The target is a cupin domain-containing protein from Nocardia. Its binding site combines a largely hydrophobic helix face, a loop rich in proline and histidine with exposed backbone, and a second loop just beyond the helix.

Target sequence: MVLTMAKPGDMLVIPDTEFTLRFITTGAETDGQLLVTEWSAPVWSGPPPHWHTSMTESFHVLAGVMTFTLNGSTRPLRAGESVTVAPGEHHDFSNDGPDVLRWRQENRPALHHEQLFELFHTIMTREGISGAPQLGEAVRLFRYLDGGISRMSS

The starting design, a 67-residue helical minibinder: MKVTLEEVEYYKKNKEPLDLEDPKGLLIYLLIKVFDFYKKDFKDPDKAVEEIKELFKKYFPKEYKNR

Structure prediction before any mutation:
Amino acid sequence: MVLTMAKPGDMLVIPDTEFTLRFITTGAETDGQLLVTEWSAPVWSGPPPHWHTSMTESFHVLAGVMTFTLNGSTRPLRAGESVTVAPGEHHDFSNDGPDVLRWRQENRPALHHEQLFELFHTIMTREGISGAPQLGEAVRLFRYLDGGISRMSS
Amino acid sequence: MKVTLEEVEYYKKNKEPLDLEDPKGLLIYLLIKVFDFYKKDFKDPDKAVEEIKELFKKYFPKEYKNR
């Protein structure tokens, strides 16, 4: 199986959802020092609680409301608001709705997050994962380039 | 690396925070996200765990091996 590597401008779409991820600045092009991504998500419970031993992670809300929990304290982040998560800080977030949430995310250093996001998308779009209930056809990632777009729908 | 469906369900239910720079923590994080995102249960979730572990090994071979 050929592993997909992210390129600037790549957009990952999960079929039949409003969930998207766009690579703005890849870890590869910054020698692993920075990853910048831009996301949209529907109403969604978000990632499980977690932390990073050495990574600083920033979230900048572009639209909707991000319900952000940092070290056990929960608050809403609205468009134009941001939070920076230092190494070791426990965090998670959710989109409690009602609108689609959009945010920009920065990971310093990038570590494995670029590859993690590619792997997540591969899993979510791969038809026929054993035990999977009828996930439908895999939706191939389309690269969104200046001056041209080619798309497949699921 | 030993990750089972029972272990994944433990972290999910108890909201036990995961170290994403630890390869096992990263794999459990990934599995929780996959199962949460598709609320329809997998027909064979134990097998799905094993298949996702194999994909994880391809993306993170050093991390998987060094565990």

Every structure and every change in binding described here is a computational prediction, not an experimental observation. Each variant is built on the incumbent, the best design so far, and compared with it. Target residues are identified as such; all others belong to the binder.

## Variant 1: Glu21Asn, Asp44Thr

With Glu21Asn and Asp44Thr, the design ranks far lower than the start, which remains the incumbent. Glu21, in a loop, hydrogen-bonds to the backbone of target Thr53, Ser54 and Met55; the shorter, neutral asparagine bonds only to the first. Thr44 also loses a backbone hydrogen bond with target Gly131. Either loss could contribute.

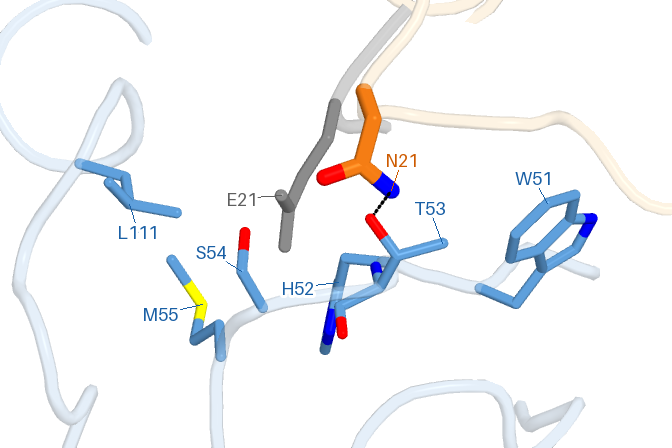
Glu21Asn beside target Thr53, Ser54 and Met55, with the old side chain gray, the new one orange and target residues blue. Dashes in these pictures mark polar contacts in a single prediction; a bond that most other predictions lack is treated as absent in the text.

## Variant 2: Asp19Asn, Arg67Gln

Together, Asp19Asn and Arg67Gln are predicted to stabilize the complex, and both are carried forward. Loop residue 19 touches target Trp51 and hydrogen-bonds to target Thr53 in either form, while terminal residue 67 makes no lasting contact. The contacts do not explain the gain.

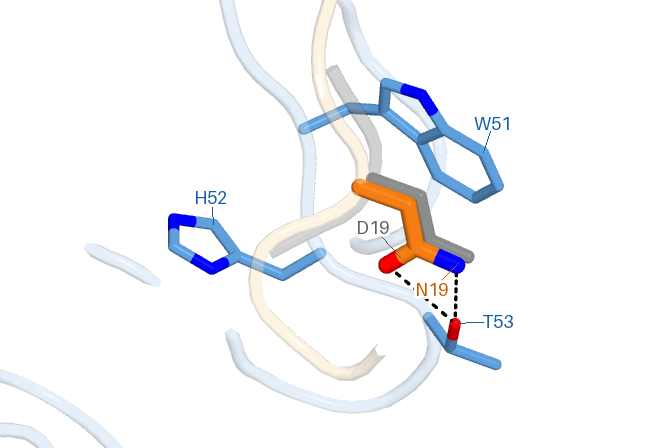
Asp19Asn beside target Trp51, His52 and Thr53.

## Variant 3: Glu21Ser, Pro61Phe

The variant carrying Glu21Ser and Pro61Phe is expected to be a much weaker binder. Serine reaches only target Thr53 and seems too short to span the loop as glutamate does. In the fourth helix, Pro61 merely grazes target Met1, and phenylalanine finds no steady partner.

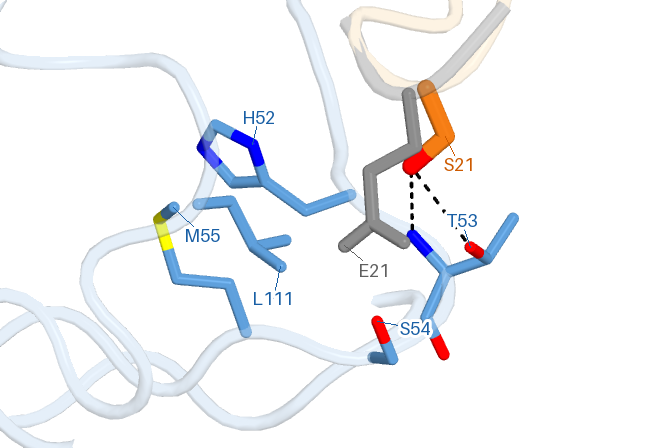
Glu21Ser near target Thr53, Ser54 and Met55.

## Variant 4: Asn19Asp, Lys47Glu

Asn19Asp with Lys47Glu ranks lower. Residue 19 keeps its contacts, and residue 47, in the third helix, still rests on target Ser130. Both changes make the binder more negative, which may be unfavorable, but the contacts offer no clear cause.

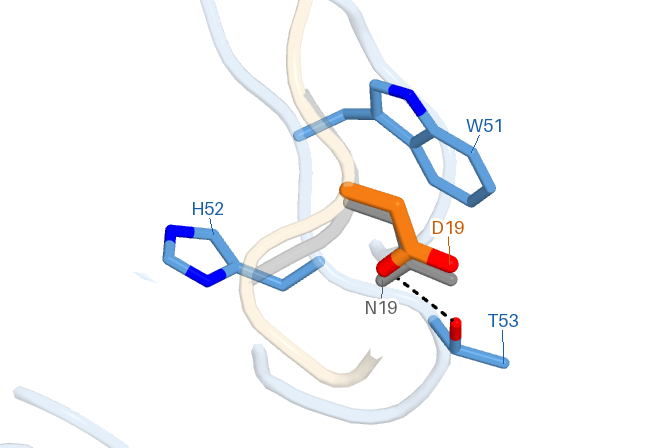
Asn19Asp with target Trp51, His52 and Thr53.

## Variant 5: Tyr38Val, Phe56Val

Tyr38Val and Phe56Val are predicted to destabilize the complex greatly. Tyr38, in the second helix, lies against target Met124, Leu135 and Ala138, and Phe56, in the third, against target Leu119. Neither valine keeps hold of the target and the binder shifts, suggesting that these small side chains cannot fill the space.

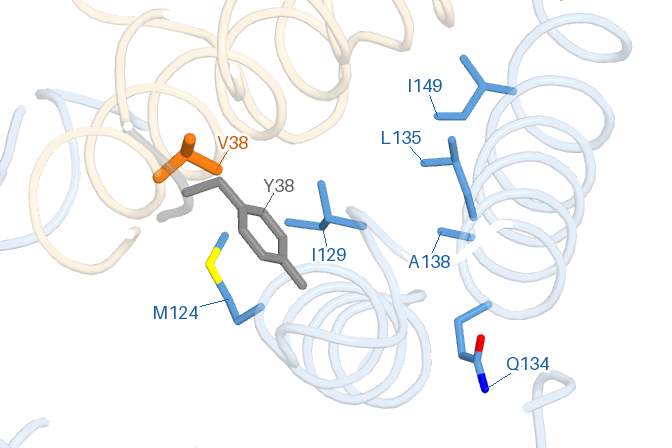
Tyr38Val among target Met124, Leu135 and Ala138.

## Variant 6: Glu21Asp, Leu30Met

Combining Glu21Asp with Leu30Met gives a design that ranks far lower and cannot be placed reliably on the target. With no new contacts to inspect, any reason is tentative. Aspartate keeps the charge but shortens the reach, while methionine may disturb the fit of Leu30 against target Leu116, Leu119, Phe120 and Ile123.

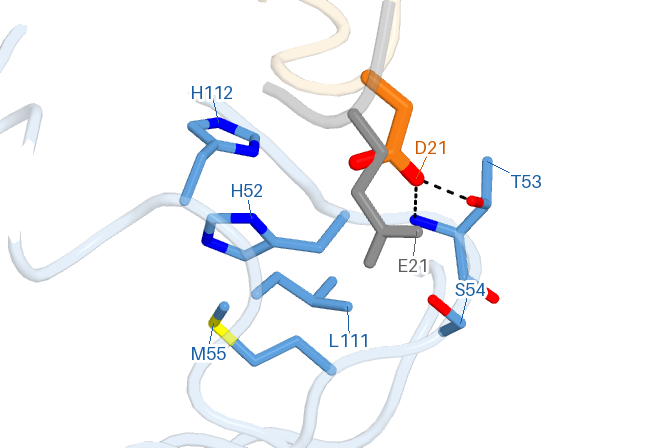
Glu21Asp near target His52 through Met55.

## Variant 7: Phe60Met, Lys62Asp

Phe60Met plus Lys62Asp ranks higher and becomes the incumbent. In the loop before the fourth helix, Met60 keeps phenylalanine's contacts with target Gln115, Leu116 and Leu119 but not His112. Residue 62 has no steady contact in either form here, and Tyr59 loses its hydrogen bond to target Thr122. Flexible methionine may fit the helix face better, though neither change is tested alone.

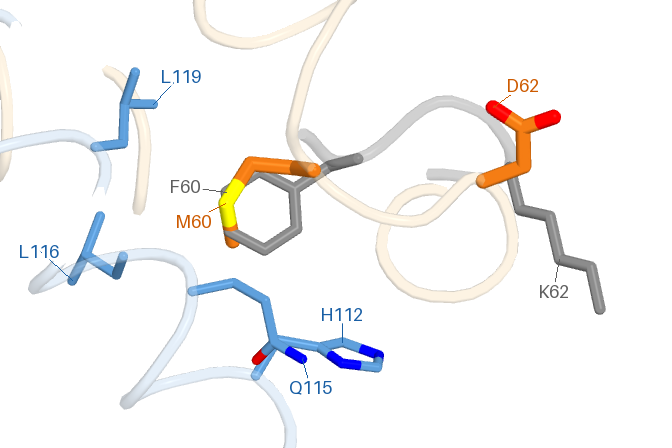
Phe60Met and Lys62Asp with target His112, Gln115, Leu116 and Leu119.

## Variant 8: Phe37Met, Glu63Leu

Phe37Met and Glu63Leu leave predicted binding about the same, so the incumbent stays. In the second helix, residue 37 holds on to target Phe120 and Met124 while trading target Phe19 for Phe142. Leu63 still touches target His112 but cannot form glutamate's hydrogen bond to it.

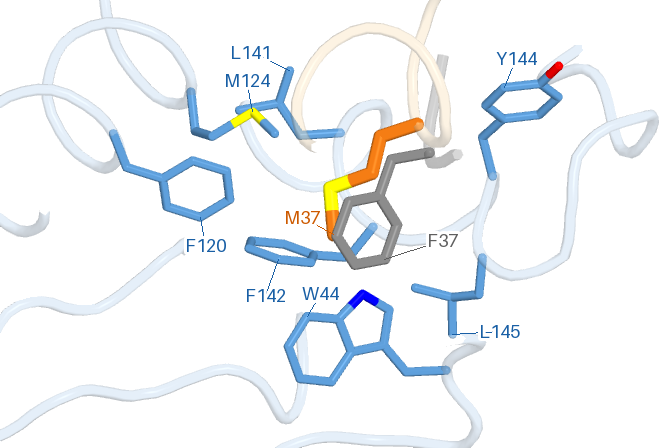
Phe37Met among target Phe120, Met124 and Phe142.

## Variant 9: Leu30Asp, Tyr38Glu

With Leu30Asp and Tyr38Glu, the design is expected to be a far weaker binder, and no trustworthy bound arrangement emerges. The original residues cover hydrophobic side chains on the target helix, from Leu116 to Met124. Burying carboxylates there would probably strip them of water without supplying polar partners.

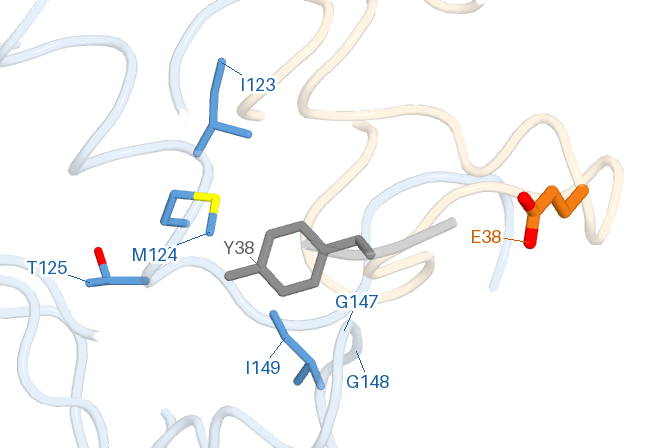
Tyr38Glu near target Ile123 and Met124, with the variant overlaid on the incumbent's pose.

## Variant 10: Ile52Thr, Leu55Phe

The pair Ile52Thr and Leu55Phe ranks far lower. In the third helix, residue 52 loses its contact with target Ile123, residue 55 moves from target Arg126 to Leu119, and the binder docks differently. Lost hydrophobic surface, added bulk or both could be responsible.

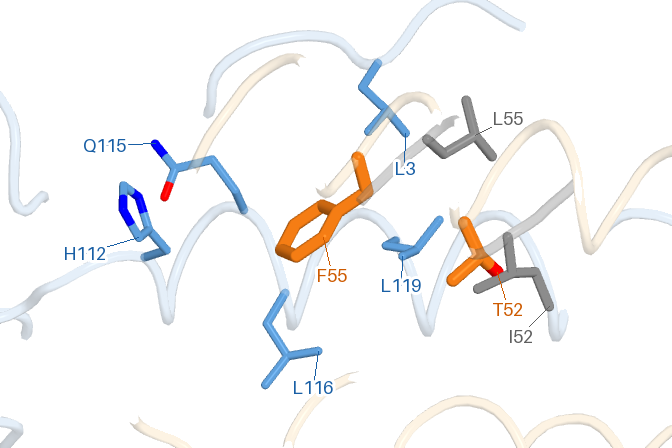
Leu55Phe and Ile52Thr with target Leu116 and Leu119, the old binder overlaid on the new pose.

## Variant 11: Glu21Asn, Val34Tyr

Glu21Asn, now with Val34Tyr, is predicted to destabilize the complex markedly. Asn21 retains only target Thr53 as a partner. Val34 sits against target Phe120 and Ile123, whereas tyrosine meets target Ile123, Met124 and Ile129. The binder shifts, perhaps to accommodate the ring.

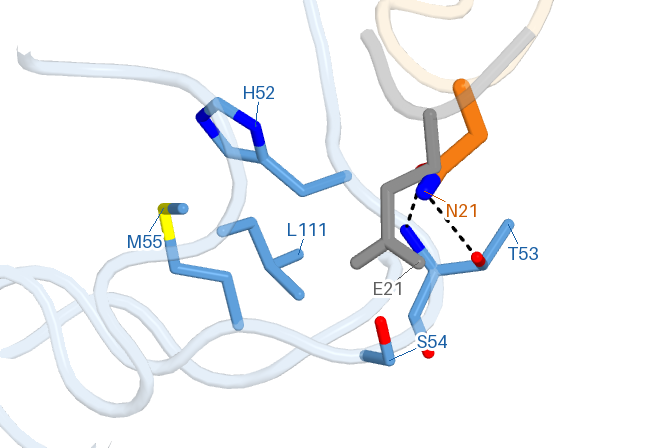
Glu21Asn beside target Thr53, Ser54 and Met55.

## Variant 12: Tyr29Arg, Ile32Leu

A much weaker binder is expected from Tyr29Arg and Ile32Leu. Tyr29, in the second helix, bridges the target's loop (Pro47, Pro48, His50) and helix (Leu116). Arginine instead touches target Pro48 and Phe120, and the binder moves. Since residue 32 stays on target Pro48, the missing ring is the likelier cause, though it is not isolated.

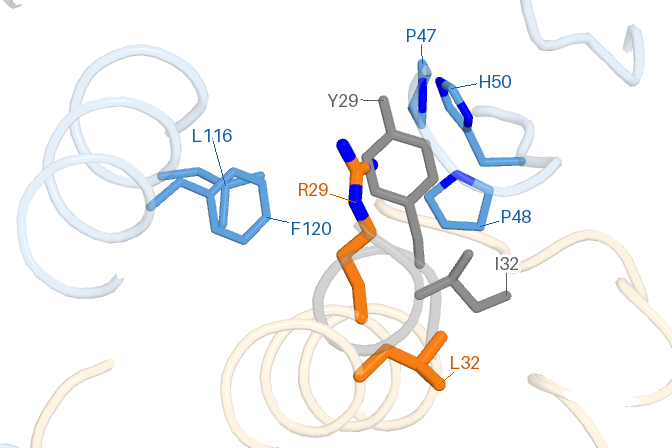
Tyr29Arg and Ile32Leu with target Pro48, His50, Leu116 and Phe120.

## Variant 13: Glu21Asp, Tyr38Gln

This variant, Glu21Asp with Tyr38Gln, ranks lower. Asp21 bonds only to target Thr53, suggesting that charge cannot substitute for length. Gln38 touches target Leu135 but gives up tyrosine's packing against target Met124 and the hydrogen bond to its backbone. New contacts from Asp36 and Phe37 to target Trp44 may soften the loss.

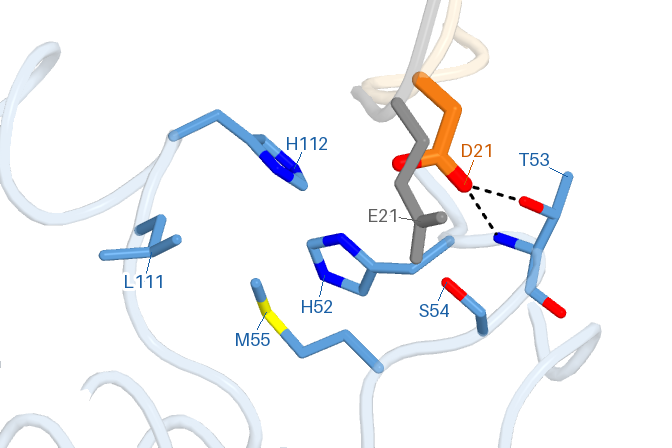
Glu21Asp with target Thr53, Ser54, Met55 and Leu111.

## Variant 14: Asn19Asp, Tyr64Phe

Asn19Asp and Tyr64Phe are predicted to destabilize the complex. Residue 19 keeps its partners and residue 64 remains on target His112, so the contacts give no reason. Still, both returns to aspartate rank lower, hinting that the neutral amide is preferred.

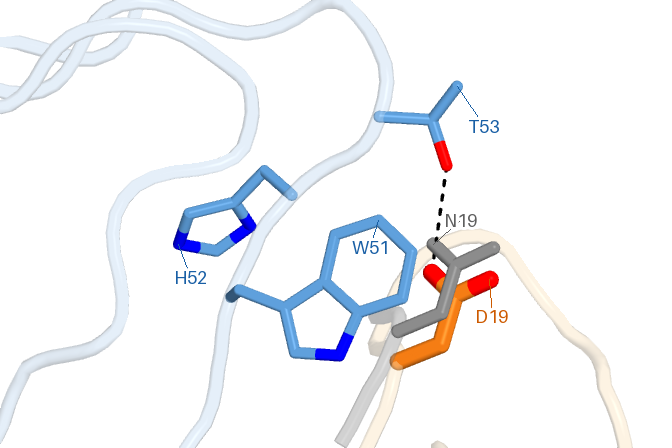
Asn19Asp next to target Trp51 and Thr53.

## Variant 15: Pro17Val, Pro61Ile

After Pro17Val and Pro61Ile, the design is expected to be a weaker binder. Loop residue 17 keeps target Pro49 and His90 and adds target His50 and Trp51, while residue 61 leaves target His112. Extra contacts need not mean improvement: the prolines may help by holding the backbone in shape.

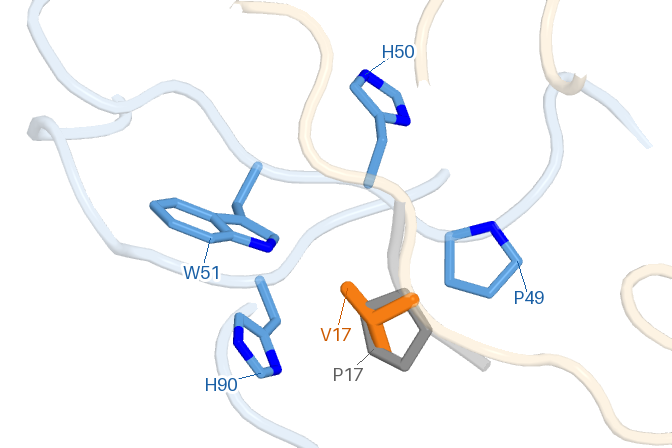
Pro17Val with target Pro49, His50, Trp51 and His90.

## Variant 16: Glu21Leu, Tyr64Arg

Glu21Leu with Tyr64Arg ranks far lower, and its position on the target is uncertain. Leucine's side chain cannot accept hydrogen bonds from the target loop, a plausible cause. Replacing the tyrosine that lies against target His112 may add to the cost.

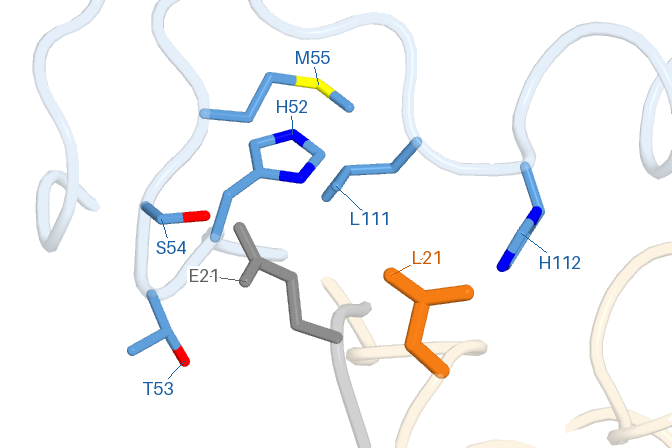
Glu21Leu near target His52 through Met55, with the variant superimposed on the incumbent's pose.

## Variant 17: Lys33Ser, Glu63Leu

With Lys33Ser and Glu63Leu, the design is expected to be a stronger binder and becomes the incumbent. Residue 33 still touches target Phe120, and residue 63 stays on target His112 without its hydrogen bond. Elsewhere, Leu55 meets target Leu119 and Tyr59 regains its bond to target Thr122. Removing charges from these packing sites may help. Glu63Leu brings no net gain in variant 8, which points toward serine or the combination without settling it.

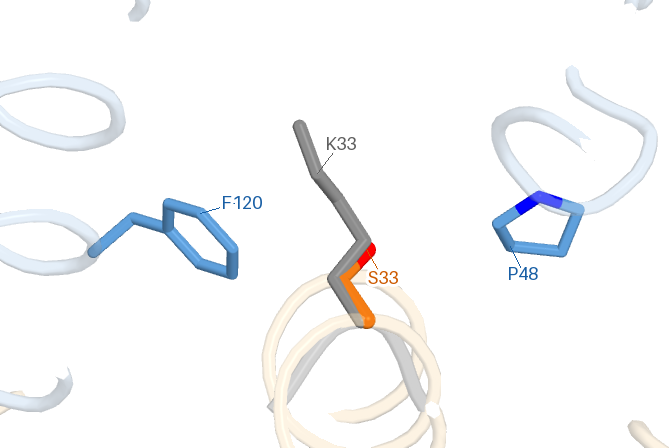
Lys33Ser beside target Pro48 and Phe120.

## Variant 18: Phe37Met, Lys39Gly

Phe37Met with Lys39Gly ranks about level with the incumbent and is not kept. Methionine retains target Phe19 and Met124 but loses target Ile14 and Phe120, apparently leaving enough hydrophobic cover. Residue 39 has no steady target partner before or after.

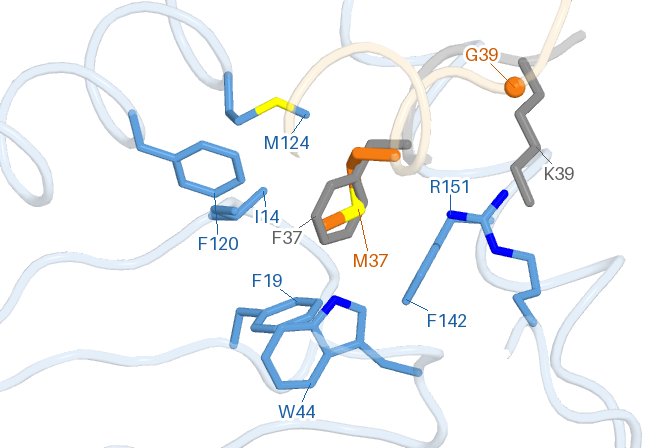
Phe37Met and Lys39Gly with target Ile14, Phe19, Phe120 and Met124.

## Variant 19: Lys24Glu, Phe37Met

Lys24Glu and Phe37Met are predicted to leave stability essentially unchanged, and the incumbent stands. Residue 24, in the second helix, lies off the interface, and Met37 again touches target Phe19 and Met124. Similar results with three different companion changes suggest that position 37 tolerates methionine.

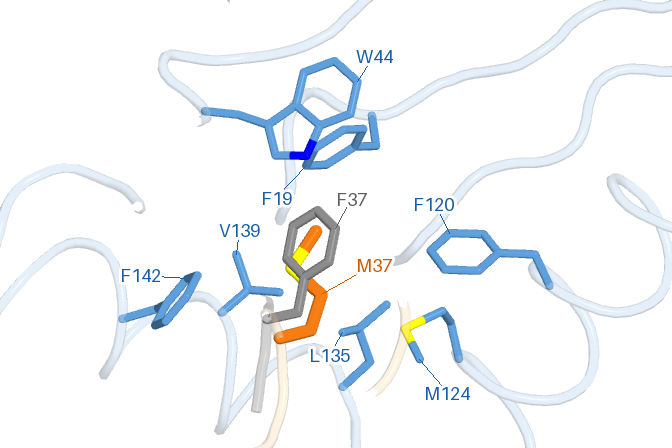
Phe37Met among target Phe19, Phe120 and Met124.

## The resulting design and its interface

The best design is variant 17, which carries Asp19Asn, Lys33Ser, Phe60Met, Lys62Asp, Glu63Leu and Arg67Gln. It ranks far higher than the start, and its interface is predicted with confidence.

Final sequence: MKVTLEEVEYYKKNKEPLNLEDPKGLLIYLLISVFDFYKKDFKDPDKAVEEIKELFKKYMPDLYKNQ

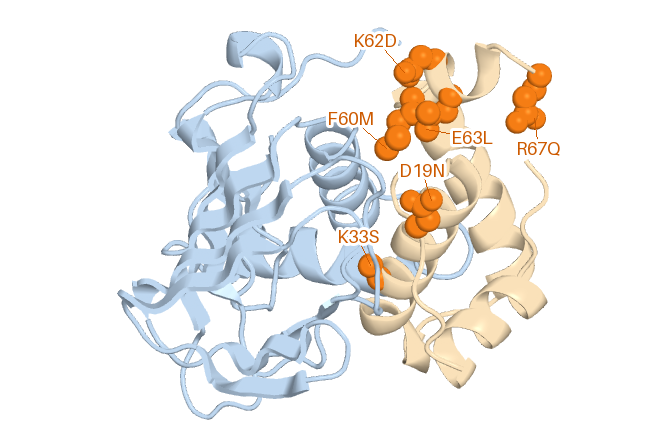
The final complex, with the target pale blue, the binder pale orange and side chains that differ from the start as orange spheres.

The predictions favor a binder that pairs with the target's exposed loop and covers its hydrophobic helix. Along the loop, Leu18 and Leu20 supply backbone hydrogen bonds, while Glu21 has the length and acceptor atoms to engage target Thr53 through Met55. Every variant replacing this glutamate ranks lower, although each also carries a second change. Nearby, asparagine appears preferable to aspartate at 19, and proline seems worth keeping at 17.

Against the target helix, the favored pattern is aromatic residues at 29, 38 and 56, aliphatic ones at 30, 34, 52 and 55, and phenylalanine or methionine at 37. Ser33, Met60, Asp62 and Leu63 accompany predicted gains, always as members of pairs, and in the final model the last three all touch target His112. The predictions argue against shortening Glu21 or making it hydrophobic, putting charges into the hydrophobic patch, trimming its aromatic residues to valine, or adding bulky rings at 34 and 55.